Engineer: The surface this nanobody covers is a largely helical face of bacterial small ribosomal subunit protein uS15, with hydrophobic side chains among many basic ones.

The target is: MVMTAAQKSQVIEEHKKHEGDTGSPEVQVALLTARIEYLTGHFKTHTKDYHSRTGLLKLVGQRRKLLNYLKKVDVQRYRDLIAKLGIRK

The starting binder is: EVQLVESGGGLVQTGGSLRLSCTASGSISSFHAMGWYRQVPGTQYELVAGISSRGSTFYEDSVKGRFTISRDNAKNTLYLQMNSLKPEDTGMYYCAGLLRRSGRTSWGQGTQVTVSS

Backbone model:
């Protein structure tokens, strides 16, 4: 279990583009980022969990896909999002 | 701040082989996992193969038995051996590394693989 429903709701509220938004690139990237951060901390204390490591690689790929899409369609939204989340270019 | 540079891409015939290299500007031990991703025409971006710092590997189903991921810590290089290539393997191949300390990712600029029929 990576995130509670309350944690997911908080991320959605902080990044939604409009009321009811649960699927925009910003929301999806924010949720992926939270999961990546959680799993990264998990690896520091559970070094034998190799399935989580390959899962982390998949999440990173999914996030990059969404970021590349956002950059292509609206570079200002992309810049705002990476600044808000602290993602290095 | 470890930079990754891919090489080894090119044009090959169906059934051919290529070996991709990804050389790091610093120690590859900075990463707890590394992987090869490909972007297929039409904006798909998928993890093709991954390897952890402990040597555990992952392969996407369509490449199992044909691709082998490996690393050489002394040379700070990640490899992808690609055998029995098919036209659907055509794409831009990127290597990436997940940094131990931060969860941040280093990405290369990509190397093109084109498989002709």

Analyst: All structures and binding effects here are computed; no binder has been made or tested. Numbering is sequential along each chain, not by an antibody scheme. Each round swaps binder residues in the parent, the best design so far.

Engineer: What comes of G35→W in CDR1 with F58→Q in CDR2?

Analyst: The pair is expected to reduce affinity. G35 grazes target L57, and F58 lies against target T54 and K58. The variant cannot be placed reliably, so crowding by tryptophan is only a guess.

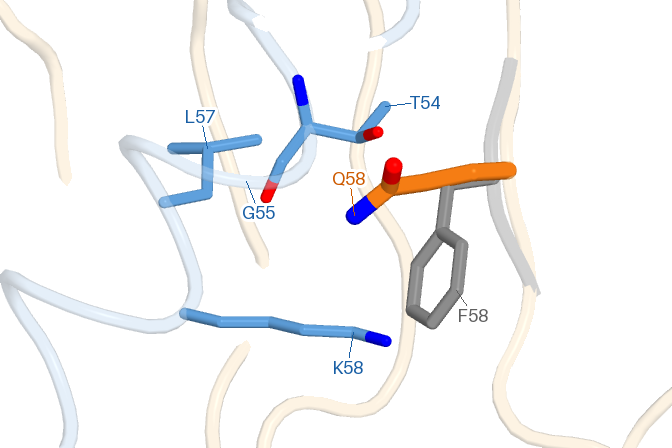
F58→Q, overlaid on the parent's pose near target T54, L57 and K58, with the old side chain gray, the new orange and the target blue. The close-ups each come from a single predicted structure, whose polar contacts are dashed; the text follows the consensus of the predictions, so the two can differ.

Engineer: And A33→L in CDR1 with R54→E in CDR2?

Analyst: This is expected to enhance affinity greatly, and becomes the parent. Leucine extends alanine's contact with target L57 to R53 and L56. Binder R54 hydrogen-bonds to target T47 but sits near the like-charged R53, with which glutamate forms a salt bridge. Fuller packing and relieved repulsion may both contribute.

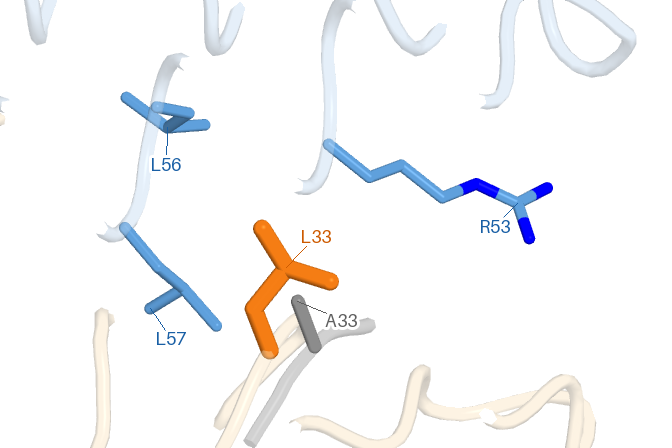
A33→L beside target R53, L56 and L57.

Engineer: What about S52→E and E54→D in CDR2, with G103→S in CDR3?

Analyst: Expected affinity holds level, so the parent stays. The salt bridge to target R53 moves to E52, while the shorter D54 loses contact, perhaps an even trade. S103 adds a hydrogen bond to target E37 without apparent net benefit.

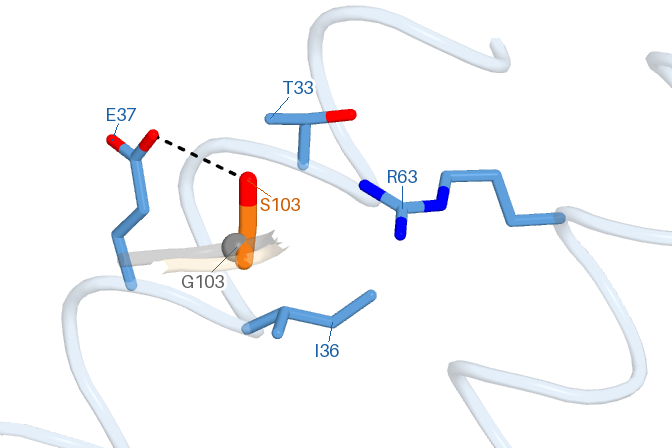
G103→S near target I36, E37 and R63.

Engineer: How do E54→L, R101→Q, G103→Y and R104→Y fare?

Analyst: They are expected to reduce affinity. L54 gives up the salt bridge, and Q101 a faint contact with target K44. Y103 and Y104 reach target E37 and I87, but R104's hydrogen bond to the target G86 backbone goes. The lost polar contacts may outweigh the new packing.

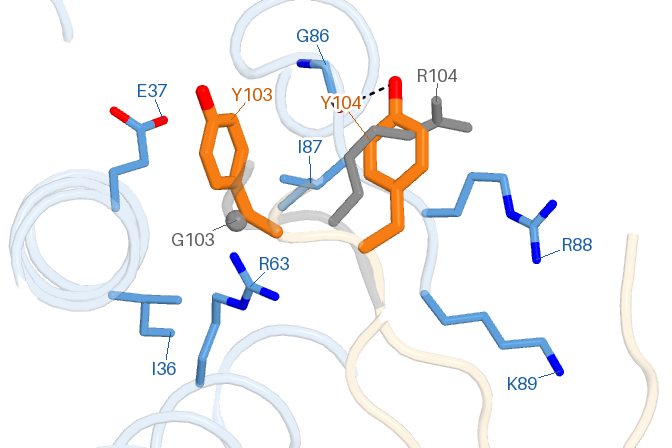
G103→Y and R104→Y near target E37, G86 and I87.

Engineer: Within CDR3, what of L99→G, R104→M and T105→R?

Analyst: A large reduction in affinity is expected. G99 and M104 make no lasting contact, R105 leaves target V60 for K89, and the backbone bond from G103 to target R63 disappears. The loop seems to lose its anchors.

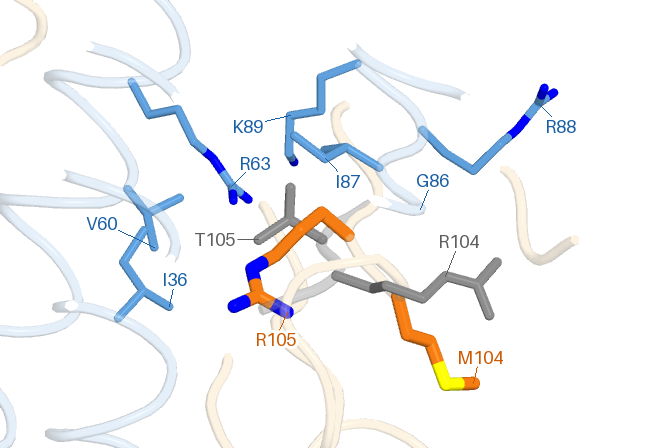
T105→R and R104→M near target V60, G86 and K89.

Engineer: And Y59→A in CDR2 with L98→I in CDR3?

Analyst: Affinity is expected to stay about the same. Neither residue at 59 engages the target. Isoleucine keeps target L56 and trades I36 for L57 and V60, plausibly one hydrophobic fit for another.

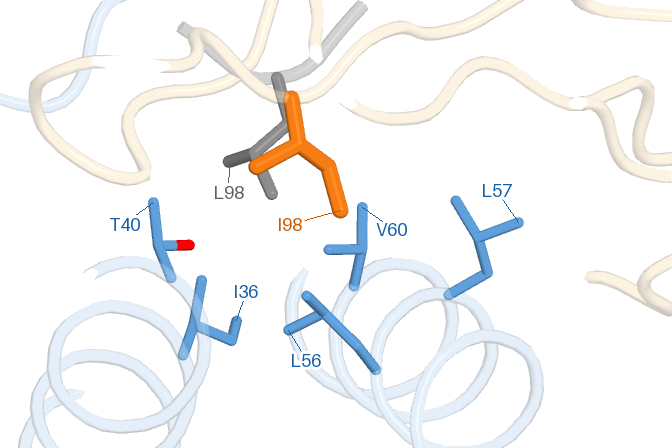
L98→I among target I36, L56, L57 and V60.

Engineer: What happens with L33→Y, S56→T, L98→M and R104→V?

Analyst: These are expected to reduce affinity. Y33 adds target F43 and a hydrogen bond to R53, and T56 meets target Y50. However, M98 drops target I36, and V104 loses the bond to target G86. No single swap can be blamed.

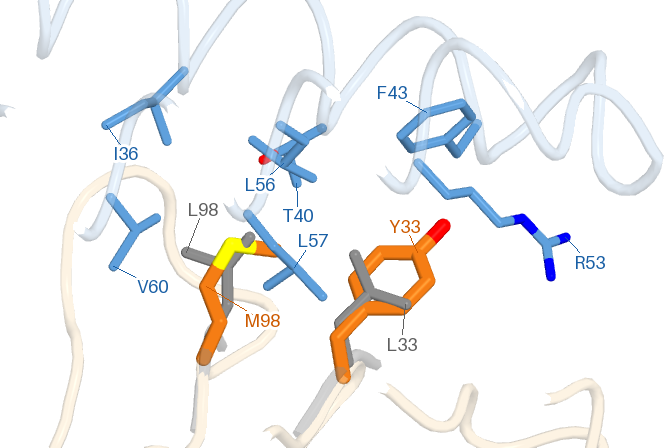
L33→Y and L98→M near target I36, F43, R53 and L56.

Engineer: Suppose L33→Y comes with E54→S, F58→Y and R104→T?

Analyst: That is expected to reduce affinity sharply. Y33 again reaches target F43, but S54 cannot form a salt bridge, Y58 keeps only target T54, and T104 merely skims the target's C-terminal loop. The losses probably accumulate.

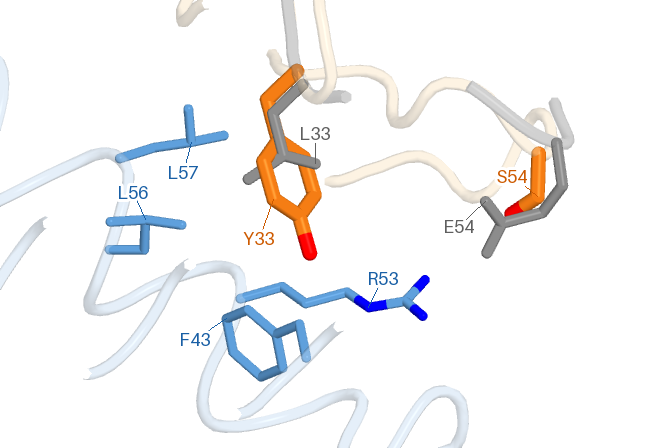
L33→Y and E54→S near target F43, R53 and L57.

Engineer: What of G103→F with T105→W?

Analyst: The pair is expected to reduce affinity. F103 exchanges the backbone bond to target R63 for contact with T40 and K44, while W105 spreads from target V60 onto L56 and L57. Framework Y45 loses its hydrogen bond to target N68, so the rings may shift the binder.

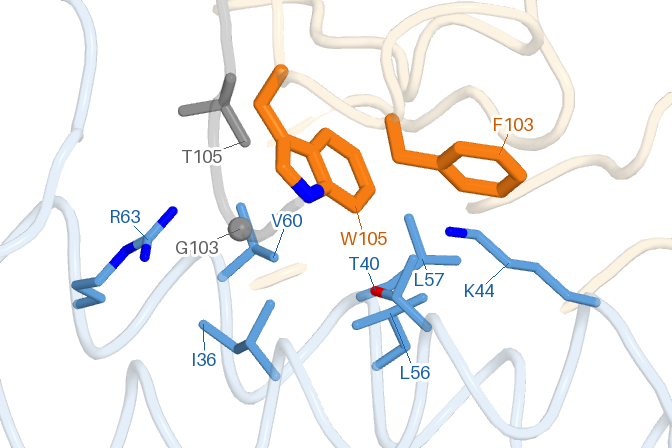
T105→W and G103→F near target T40, K44, L57 and V60.

Engineer: And S56→Y, G103→Y and R104→D?

Analyst: Little change in affinity is expected, and the parent stands. Y56 meets target Y50, and Y103 keeps the bond to target R63. D104 bonds to the backbone of target R88 instead of G86, suggesting that arginine is replaceable.

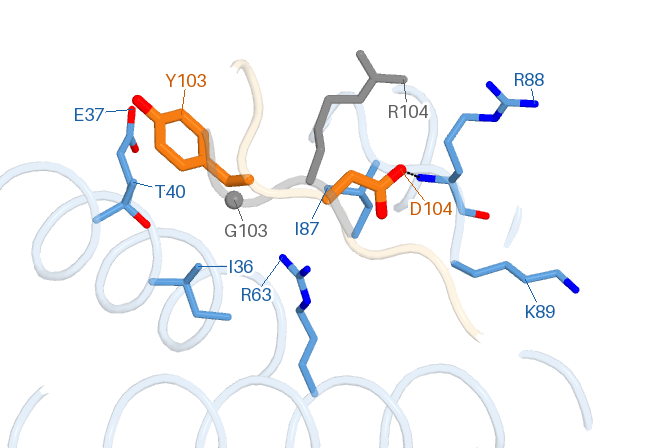
R104→D and G103→Y near target E37, R63 and R88.

Engineer: How about S52→P with R104→K?

Analyst: Expected affinity is essentially unchanged. Proline, like serine, rests against target R53. Yet K104 loses the bond to target G86, and E54's salt bridge becomes a backbone hydrogen bond. The contacts don't explain why this is tolerated.

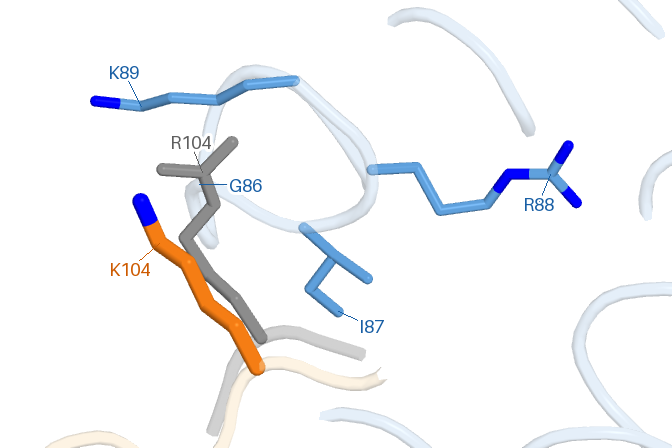
R104→K beside target G86 and K89.

Engineer: What do H32→R, S52→N, S56→L and S102→I do?

Analyst: They are expected to reduce affinity. R32 replaces packing against target T40 and F43 with a bond to F43's backbone. N52 stays against target R53, L56 reaches target Y50, I102 makes no lasting contact, and E54's salt bridge goes. Extra positive charge may suit this basic face poorly.

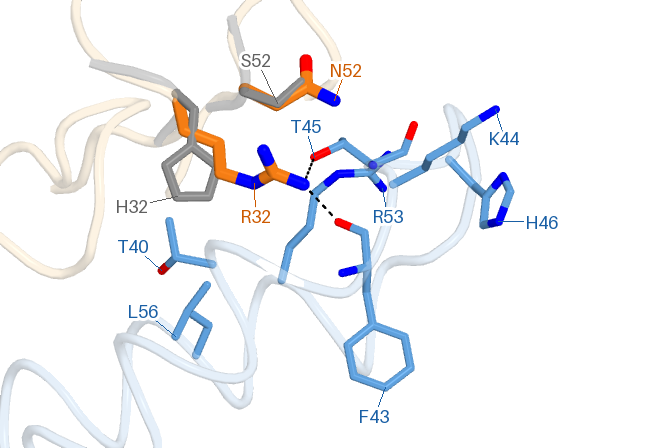
H32→R and S52→N near target T40, F43 and R53.

Engineer: What about S52→D, E54→R, R104→Q and T105→I?

Analyst: This set is expected to enhance affinity, and is the new parent. D52 takes over the salt bridge to target R53, while the restored R54 only brushes target T47 and K48. Q104 bonds to the backbones of both target G86 and R88, without bringing positive charge to that basic loop. I105 offers target V60 a more hydrophobic partner than threonine. Any of these could contribute.

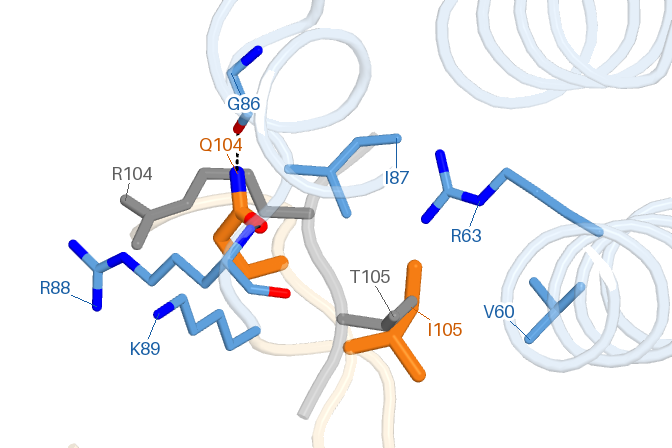
R104→Q and T105→I near target V60, G86 and R88.

Engineer: And L33→Y, S56→E and Q104→I?

Analyst: They are expected to reduce affinity substantially. Y33 adds target F43, and E56 forms a salt bridge with target R53. But isoleucine's side chain cannot make glutamine's hydrogen bonds, and binder L98 leaves target V60, losses that may dominate.

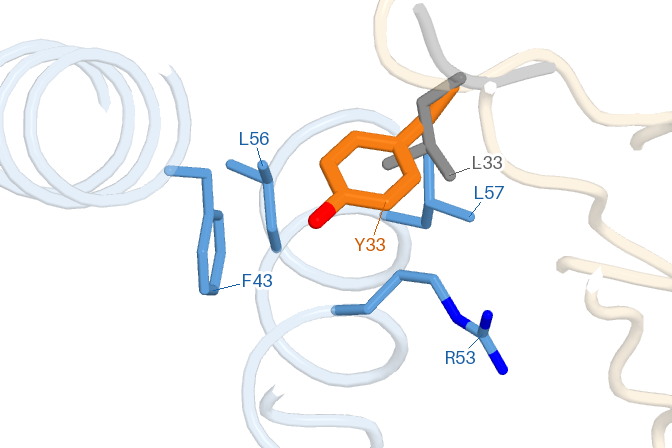
L33→Y among target F43, R53, L56 and L57.

Engineer: What follows from H32→I, G50→I and F58→T?

Analyst: These are expected to enhance affinity, and are carried forward. I32 keeps target F43 and adds K44. Where glycine hardly reached target L57, I50 lies against it and T54, apparently filling a gap. T58 trades phenylalanine's contact with target T54 for a hydrogen bond to R53. Their separate effects are unknown.

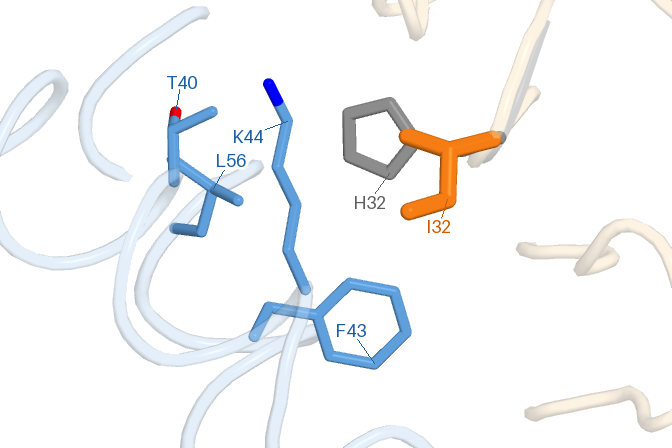
H32→I beside target F43 and K44.

Engineer: What of I50→Y with D52→S?

Analyst: A steep reduction in affinity is expected, and no reliable binding position emerges. Tyrosine may not fit against target T54 and L57, and serine cannot keep the salt bridge to target R53.

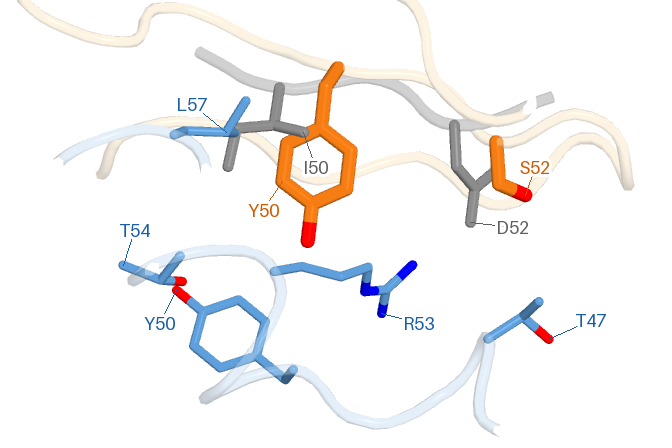
I50→Y and D52→S near target R53, T54 and L57.

Engineer: And L33→F, R101→Q and I105→Y?

Analyst: The trio is expected to reduce affinity greatly. Both rings add contact with target L56 and L57, and Q101 no longer grazes target K44. Hydrogen bonds from S56 to target R53 and from R100 to target K44 vanish, so bulk may disturb the fit.

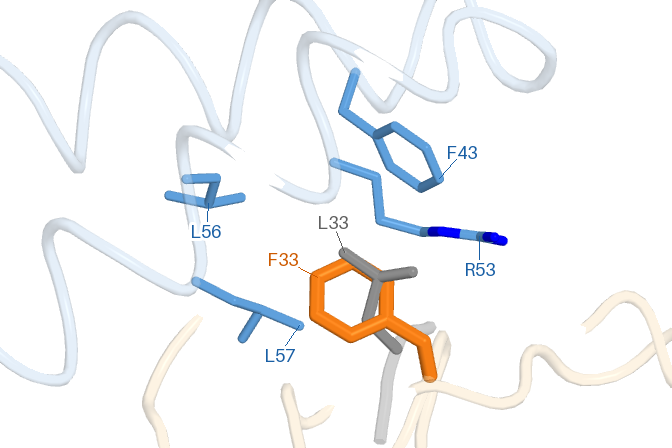
L33→F among target F43, R53, L56 and L57.

Engineer: Which design comes out best?

Analyst: The one from round 15, predicted to bind far more strongly than the start, with a confidently modelled interface. It carries H32→I, A33→L, G50→I, S52→D, F58→T, R104→Q and T105→I, with 54 back to arginine.

Its sequence is: EVQLVESGGGLVQTGGSLRLSCTASGSISSFILMGWYRQVPGTQYELVAIIDSRGSTTYEDSVKGRFTISRDNAKNTLYLQMNSLKPEDTGMYYCAGLLRRSGQISWGQGTQVTVSS

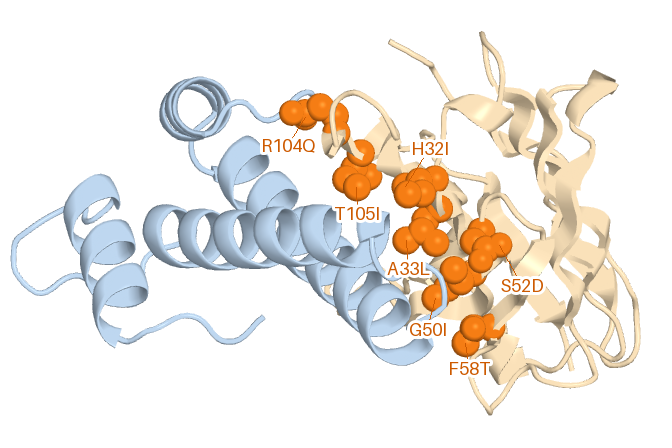
The final complex, with the target pale blue, the binder pale orange and side chains that differ from the start as orange spheres.

Engineer: What does this target want from a binder?

Analyst: The predictions favor aliphatic side chains at binder positions 32, 33, 50 and 105, covering target F43, L57 and V60. They favor an acid facing target R53, here D52 supported by S56 and T58, and a hydrogen-bonding residue such as Q104 for the backbone of target G86 and R88. Framework Y37, Y45, L47 and W107, never varied, cover the target helix from L57 to N68.

They disfavor aromatic rings at 33, 50 and 105 and hydrophobic residues at 104, although these swaps always came with others. Extra contacts alone do not ensure higher predicted affinity.